Tuning an antibody against HemY

The surface this antibody covers on HemY, a heme biosynthesis protein from Bacillales, includes part of a helix, the polar loop that follows it, and several strands bearing hydrophobic side chains. The binder is an Fv, made of a VH and a VL chain.

The target sequence, which may be a single domain of the protein: MRCKVTLAAKKQIQAILKEQTDTNLKLRVYVTEAHGDHAHYGIGLDYRSQNDVVNAATPGVEVLLEKNNEFLNDIVIDYDPAQSSFIINNPRHGHHHH

The starting antibody: VH: QITLKESGPTLVKPTQTLTLTCTFSGFSVADSDMKASWIRQPPGKALEWLALILGDFVKPNNPSLKSRLTVTKDTSKNQVVLTMTNMDPVDTATYYCARAGSSNAAEYWGQGTLVTVSS VL: DIQMTQSPSSLSTSVGDRVTITCRASQGVEKYVAWYQQKPGKAPKLLIYEASKLQSGVASRFSGSGSGTDFTFTISSLQPEDVATYFCQQLKRLPYTFGQGTKLEIK

Co-folded model of the target and the binder:
């Protein structure tokens, strides 16, 4: 399961995690709704479970992704500071804002 | 003055989806340091924390709820929105939105809205 | 999940008395405990955060102490307006669980 995190997203994720009381929390990207060949995404903080792959390709950021969910494969996590929002891009289906 | 008001249906049938909105006054949900939470209380029972919103981030409560629960924000209306699927009579509760402080404790509370789930 | 166990479940005492309510966490939560007051038909009100810090605008007769697993909430001199149910909450680990509450009444 491949996932990319941009520098802008990494900085924002690290800032949020630094404020947490529980250092075991990790970033999660999840599917909120799926229709045919596209999905809507959410972003949050959660604990690792047996159903997760931990993506650690970006140094200093670990991302929890549900195993075997095709909509989570090859996503790109970006952040737009002007809008104060994360952007989840899926190259197969276009990108979706969070 | 920061105020919060919950709005939405008061009666929901089992299996339906509940959508509640929390409207903020005196504070912008678009602020990057915004912290809001949803909390519920079944009649005569303990409070149950549902989720915390940190800017765009959501911290869901527990595994039994996180697959049913979506929290989003609508900056154009200055609202935070709770969506909860597959409602059951055990979900009957007063639902509160709150602004959380730096400790994540709920500092400012809405008045609450009772949601009854029954046939 | 971290269980928060409050004691006693109910308490009846006189105006001017010192009130003590305890809360025990099933796992260590450091200082990350809050205390709330809830009157019938109303939303809870935050009184204490981080175990011992008084929320702005809250009367100084309310206090809290503890760390780890054992926490105490105290009203130094009970007033008539303090009749309510009191809850603890841990804020260390998801889910942020509440105690079952302590109903406080005046004799």
């Amino acid at each position: 399961m491949r996932c990319k995190v941009t520098l802008a997203a990494k900085k924002q994720i690290q800032a949020i995690l630094k404020e947490q009381t529980d250092t075991n929390l990790k970033l999660r990207v999840y599917v909120t709704e799926a229709h045919g060949d596209h999905a809507h995404y959410g972003i949050g903080l959660d604990y690792r479970s047996q159903n997760d792959v931990v993506n650690a390709a970006t140094p200093g950021v670990e991302v929890l992704l549900e195993k075997n969910n095709e909509f989570l494969n090859d996503i790109v996590i970006d952040y737009d500071p002007a809008q104060s929002s994360f952007i989840i891009n899926n190259p197969r289906h276009g990108h979706h804002h969070h | 003055q920061i105020t919060l008001k919950e709005s939405g249906p008061t009666l929901v049938k089992p299996t339906q989806t509940l959508t509640l909105t929390c409207t903020f006054s005196g504070f912008s949900v678009a602020d990057s340091d915004m912290k809001a939470s949803w909390i519920r209380q079944p009649p005569g029972k303990a409070l149950e924390w549902l989720a915390l919103i940190l800017g765009d981030f959501v911290k869901p409560n527990n595994p039994s709820l996180k697959s049913r629960l979506t929290v989003t924000k609508d900056t154009s209306k200055n609202q935070v929105v709770l969506t909860m699927t597959n409602m059951d009579p055990v979900d009957t509760a007063t639902y509160y939105c709150a602004r959380a402080g730096s400790s994540n404790a709920a500092e400012y509370w809405g008045q609450g809205t009772l949601v009854t789930v029954s046939s | 999940d971290i269980q928060m166990t409050q004691s006693p479940s109910s308490l009846s005492t006189s105006v001017g008395d010192r009130v003590t309510i305890t809360c025990r966490a099933s796992q260590g939560v450091e200082k990350y405990v809050a205390w709330y007051q809830q009157k019938p038909g109303k939303a809870p009100k935050l009184l204490i955060y981080e175990a011992s810090k008084l929320q702005s605008g809250v009367a100084s007769r309310f206090s809290g102490s503890g760390s780890g697993t054992d926490f105490t909430f105290t009203i130094s001199s009970l007033q008539p307006e303090d009749v309510a149910t009191y809850f603890c909450q841990q804020l260390k680990r998801l889910p942020y669980t509440f105690g079952q509450g302590t109903k406080l009444e005046i004799k």

All structures here are predictions, and the binding outcomes are computed from them rather than measured. Numbering runs sequentially along each chain, with antibody residues marked VH or VL and unmarked residues belonging to the target. A script picks the replacements and applies them to the best design so far, called the working design.

How do VH F57I and VH P60M together affect binding? Predicted binding improves greatly, and this becomes the working design. Both sit in CDR-H2. The phenylalanine lies against target I16, L27, I43, G44, L45 and F86, and the smaller isoleucine keeps all of these but L27. The proline grazes target L45 and D46, while methionine grazes Y30. Isoleucine may fit the hydrophobic patch more easily, or losing proline may free the backbone, but neither replacement can take the credit alone.

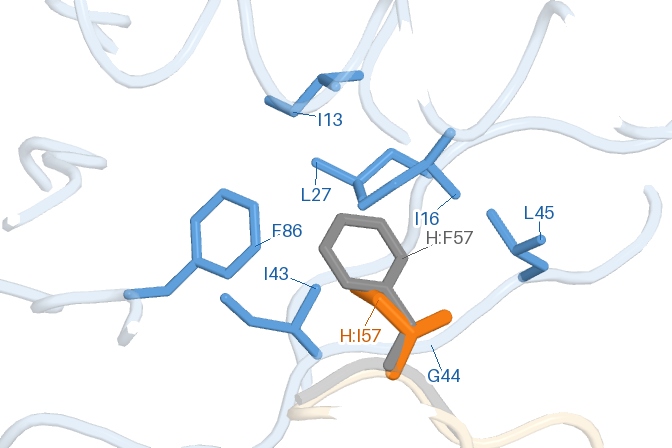
VH F57I near target I16, L27, I43, L45 and F86, with the old side chain in gray, the new one in orange and target residues in blue. Throughout, dashed lines are the polar contacts of just the one model drawn; only those that persist from model to model count as bonds in the text.

Would VH N104F disrupt binding? Yes, it is predicted to, so the replacement is dropped. This CDR-H3 asparagine has no consistent contact with the target. Phenylalanine reaches target L45, but the antibody shifts, with VH D56 leaving S85 and F86 and VH I57 leaving I16. The new hydrophobic contact seems to come at the expense of the overall fit.

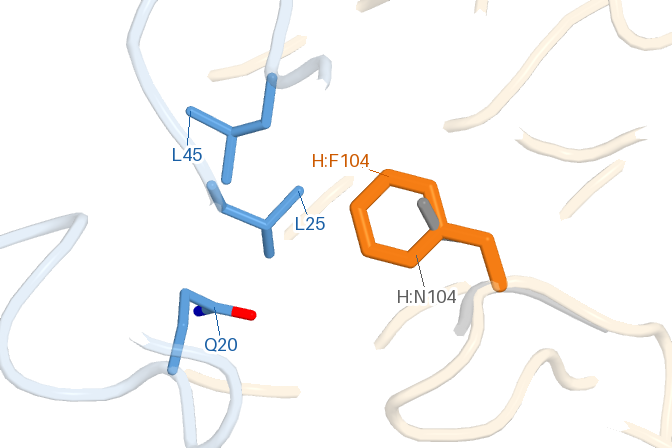
VH N104F near target Q20, L25 and L45, with the old binder laid onto the new pose.

Is binding impaired by VH V58E with VL L94V? Yes, severely in the prediction. In the working design, VH V58 makes backbone hydrogen bonds with target I43 and L45, while VL L94 in CDR-L3 rests on L25 and Y47 and bonds to Y47 through its backbone. The variant cannot be placed reliably on the target, so its contacts offer no explanation.

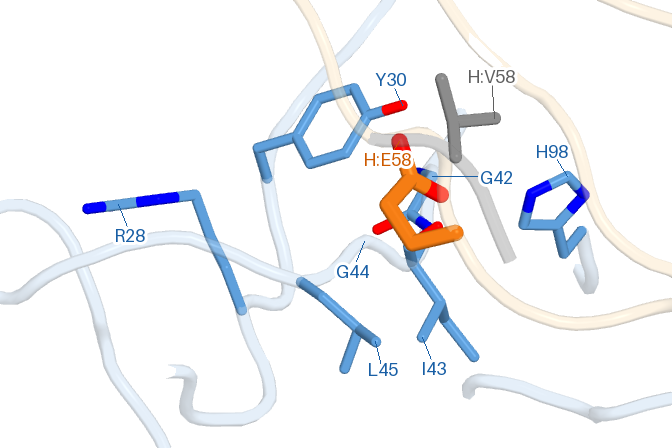
VH V58E near target I43, G44 and L45, with the variant laid onto the earlier design's pose.

If we introduce VH V58Q alone, does binding go down? Yes, predicted binding drops sharply. Glutamine only brushes target L45, the backbone bonds to I43 and L45 disappear, and VL R93 loses a salt bridge to D22. Valine favors an extended backbone, so it may hold CDR-H2 in shape to pair with the target strand.

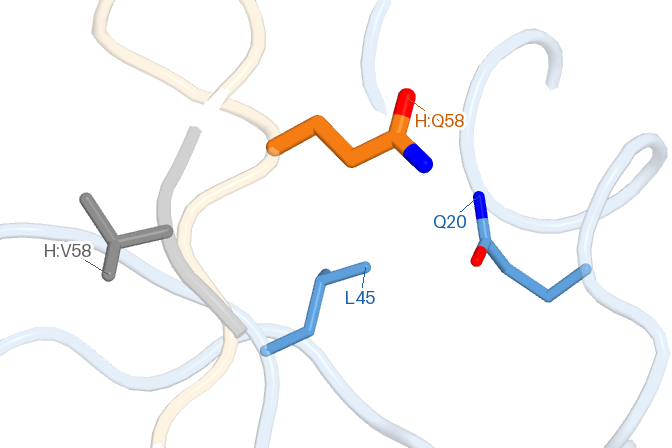
VH V58Q near target Q20 and L45, with the old binder laid onto the new pose.

With VL Y32K, would the antibody hold on more firmly? No, its modelled hold is about as firm as before, and the tyrosine stays. That CDR-L1 ring leans on target T21, which lysine hardly reaches. Elsewhere, VH T70 picks up target T32. The ring's contact appears dispensable, or is offset by that gain.

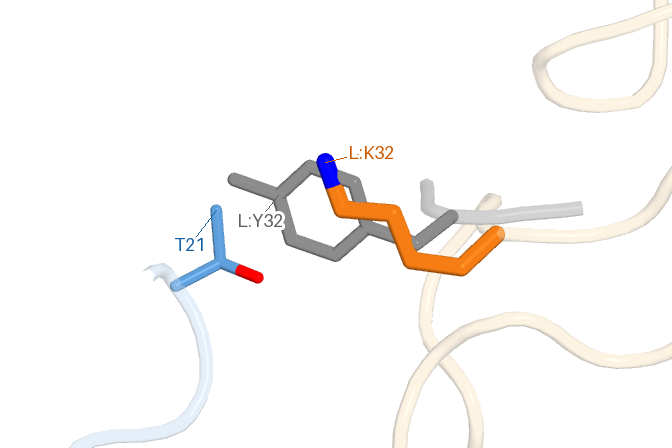
VL Y32K beside target T21.

What does VH N104Y do to binding? Computed binding improves, and the replacement joins the working design. Where asparagine has no lasting partner, tyrosine hydrogen bonds to target Q20 and the backbone of E19, and sits against T21. VH M60 also gains a backbone bond with L45 and contact with D46. Since phenylalanine fares poorly here, the likely difference is the hydroxyl, which suits the polar end of the helix.

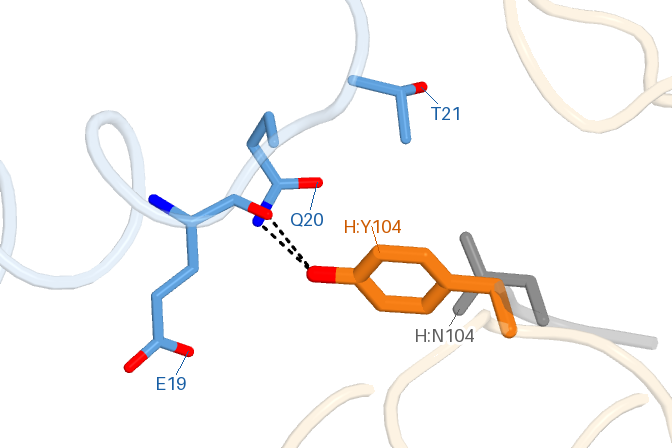
VH N104Y beside target E19, Q20 and T21.

Would VH D56L with VL K92R disrupt binding? Yes, binding is expected to weaken. The CDR-H2 aspartate touches target S85 and H98 and bonds to the backbone of F86, whereas leucine merely skims Q83 and S84. In CDR-L3, arginine gains a salt bridge to target D22 but keeps only part of lysine's hold on T21. VH I57 also leaves I16, I43 and G44. Either replacement could be responsible.

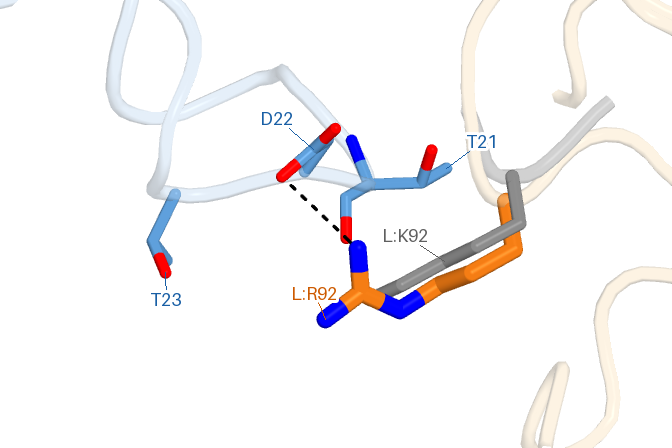
VL K92R beside target T21, D22 and T23.

Is binding impaired by VH D56F with VL Y96F? Yes, the predicted loss is large. At VH 56, phenylalanine trades aspartate's contacts for target Q12, I16 and Y79. At VL 96, a faint contact with T21 vanishes. VH K59 now pairs with the backbone of I43 and L45, and VH I57 loses packing, suggesting that CDR-H2 slides along the strand. The effects of the two replacements cannot be separated.

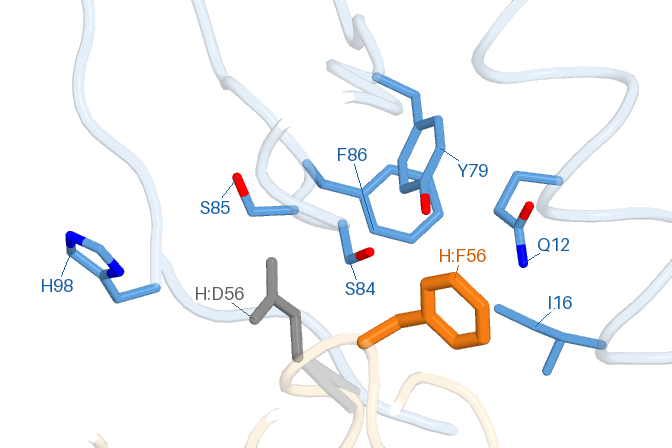
VH D56F among target Q12, I16, Y79, S85 and F86.

If we make VH Y104H, does binding go down? Yes, it drops in the model. Histidine only grazes target Q20, giving up tyrosine's hydrogen bonds and its contact with T21, while VH M60 lets go of Y30, L45 and D46. Histidine can form hydrogen bonds too, but it is probably too short to make these ones.

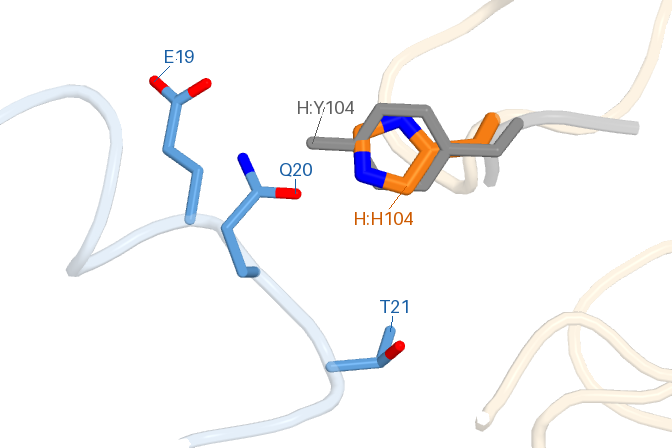
VH Y104H beside target E19, Q20 and T21.

Would VL Y32W give a firmer hold? No, the predicted hold is much the same, and the working design stands. Tryptophan rests on target T21 just as tyrosine does. VH Y104 gains packing against Q20 and VL K92 against D22, while VH M60 loses its contacts. The larger ring brings no clear net benefit.

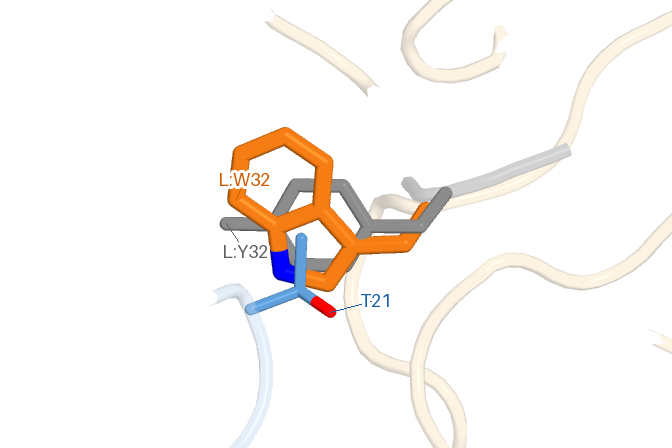
VL Y32W beside target T21.

What is the effect of VH M60F? Predicted binding is essentially unaltered, so methionine stays. Both side chains lie against target Y30 and D46, and both residues make the backbone bond with L45. The ring adds contact with G44, so there seems to be room for more bulk but little reward for it.

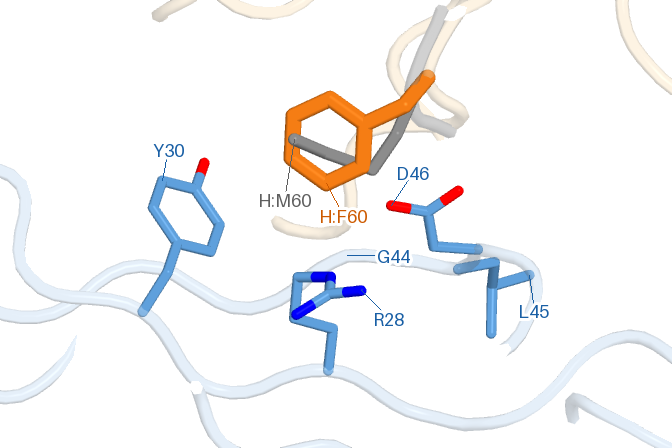
VH M60F near target Y30, G44, L45 and D46.

Would VL K92R on its own disrupt binding? Yes, modelled binding weakens. Lysine packs against target T21 and hydrogen bonds with it through each partner's backbone. Arginine retains just the bond to the T21 backbone and adds a salt bridge to D22. Across the interface, VH D56 loses F86 and H98, and VH I57 loses I16. New charge pairs, including VH K35 with E19, apparently do not make up for the disturbed fit.

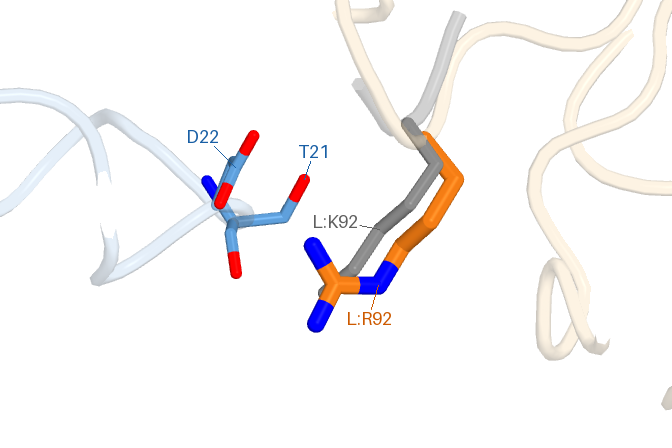
VL K92R beside target T21 and D22.

Is binding impaired by VH K59S with VH Y104I? Yes, according to the prediction. The CDR-H2 lysine bonds to target Q20 and lies along L45, while serine instead pairs its backbone with I43 and L45. Isoleucine keeps none of tyrosine's contacts, and VH D56 loses its usual partners. Removing the tyrosine is a plausible cause, given the histidine result, though this design does not isolate it.

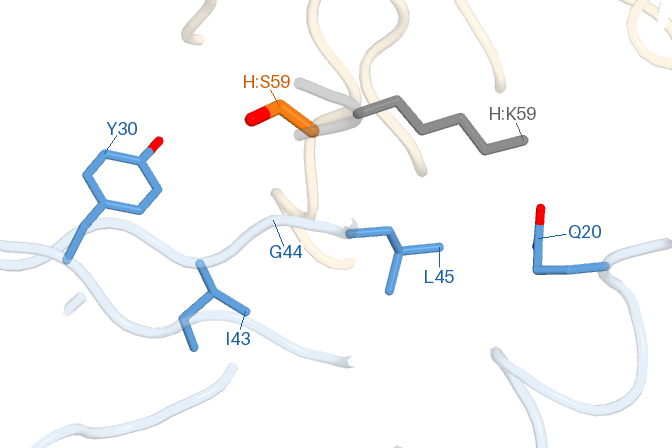
VH K59S near target Q20, I43 and L45.

If we combine VH S32Q and VH M60T, does binding go down? No, it is predicted to hold steady, and neither is carried forward. In CDR-H1, glutamine swaps serine's glancing contact with target S84 for a hydrogen bond to Y79. Threonine loses methionine's contacts with Y30, L45 and D46. The changes may cancel, or both may matter little.

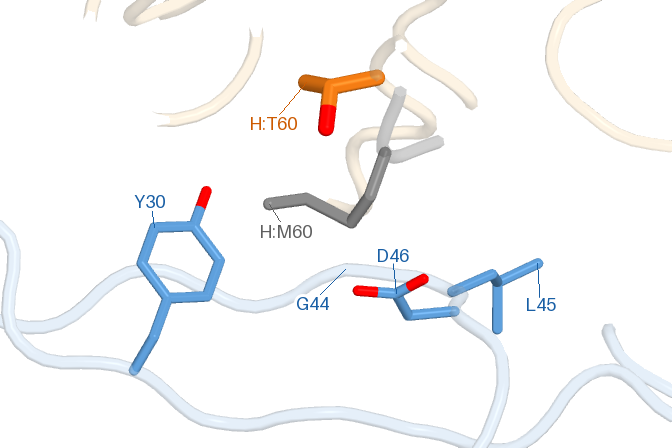
VH M60T near target Y30, L45 and D46.

Would the antibody grip more firmly with VH V58P and VH M60Y? No, less firmly in the model. Proline presses on target I43 and G44 and keeps the backbone bond with L45, but loses the one with I43, as fits a residue with no amide hydrogen. Tyrosine retains only a light touch on Y30. Broken strand pairing is a reasonable suspect, although the tyrosine may contribute.

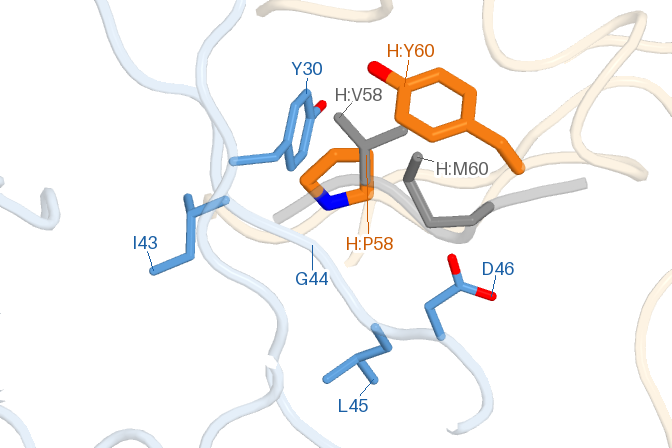
VH V58P and VH M60Y along target Y30, I43, G44, L45 and D46.

How does binding respond to VH S32L with VH I57L? Computed binding is about the same, and the working design is unchanged. VH L32 settles against target S84, which serine scarcely reaches. VH L57 gives up the hydrophobic patch for a backbone hydrogen bond to H98, VH D56 switches to Q12, and VH K35 pairs with E19. These gains may compensate, so losing the isoleucine's packing is not always costly.

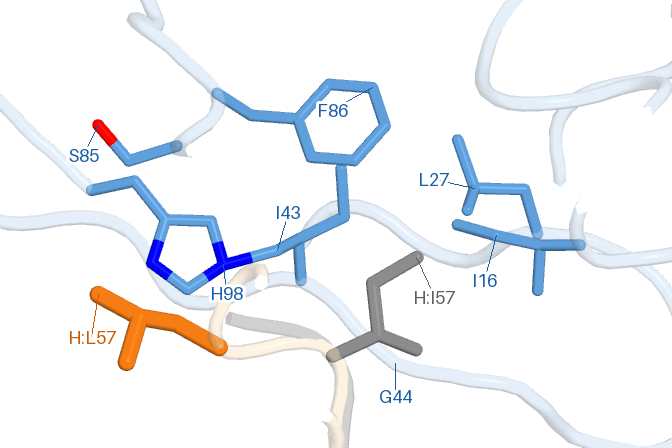
VH I57L among target I16, I43, F86 and H98.

Would VH K59T disrupt binding? No, predicted binding looks undisturbed, though with no gain the lysine stays. Threonine gives up the hydrogen bond to target Q20, pairs its backbone with I43 and L45, and bonds its hydroxyl to the I43 backbone. VH D56 again turns to Q12. The new strand bonds plausibly balance what is lost.

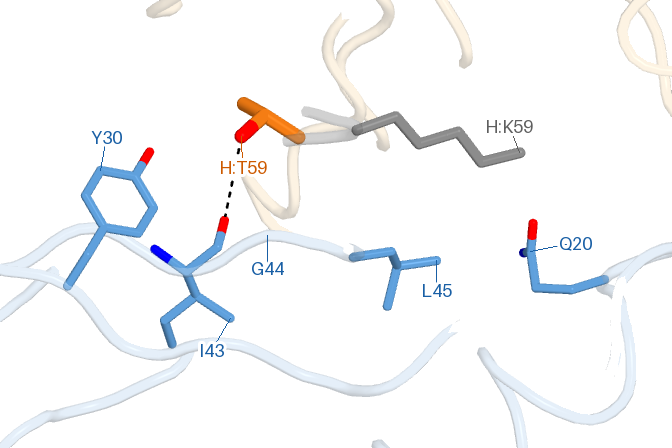
VH K59T near target Q20, I43, G44 and L45.

Is binding impaired by VH S32G? No, it is preserved in the prediction, and serine is retained. Both residues only skim target S84, so there is little to lose locally. VH M60 sheds its contacts with Y30, L45 and D46, another sign that these are not essential.

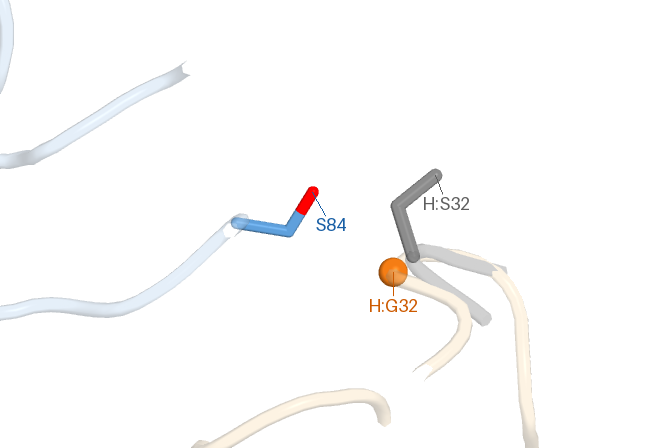
VH S32G beside target S84.

The best design overall carries VH F57I, VH P60M and VH N104Y, with VL unchanged. It is predicted to bind far better than the starting antibody, and its interface is modelled with confidence.

Its sequence: VH: QITLKESGPTLVKPTQTLTLTCTFSGFSVADSDMKASWIRQPPGKALEWLALILGDIVKMNNPSLKSRLTVTKDTSKNQVVLTMTNMDPVDTATYYCARAGSSYAAEYWGQGTLVTVSS VL: DIQMTQSPSSLSTSVGDRVTITCRASQGVEKYVAWYQQKPGKAPKLLIYEASKLQSGVASRFSGSGSGTDFTFTISSLQPEDVATYFCQQLKRLPYTFGQGTKLEIK

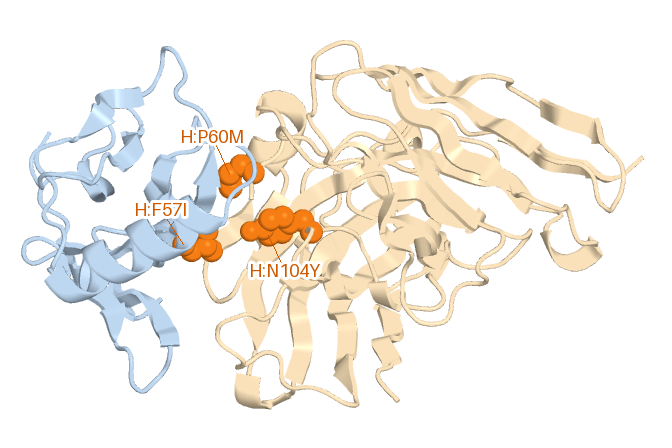
The whole final complex, with the target in pale blue, the binder in pale orange and the side chains that differ from the start as orange spheres.

What does this surface want from a binder? The predictions favor a CDR-H2 that pairs its backbone with target I43 and L45. Valine at VH 58 supports that pairing, whereas glutamine fares much worse, and paired replacements containing glutamate or proline also lose ground. Next door, they favor isoleucine at VH 57 on the hydrophobic patch around I16 and F86, together with methionine in place of proline at VH 60, a gain seen only for the pair. Aspartate is the safer choice at VH 56, since both designs with a hydrophobic residue there do worse, although each carries another replacement.

Around target E19, Q20 and T21, the predictions favor well-placed hydrogen bonds. That means tyrosine at VH 104, with both its reach and its hydroxyl, and lysine over arginine at VL 92, while VL R93 and VL L94 rest on target Y47. VH 32, VH 59, VH 60 and VL 32 tolerate some variety without a predicted gain. The changes to avoid are those that undo the strand pairing or give up hydrogen bonds to the end of the helix and its loop, even when they offer a new salt bridge or hydrophobic contact in return.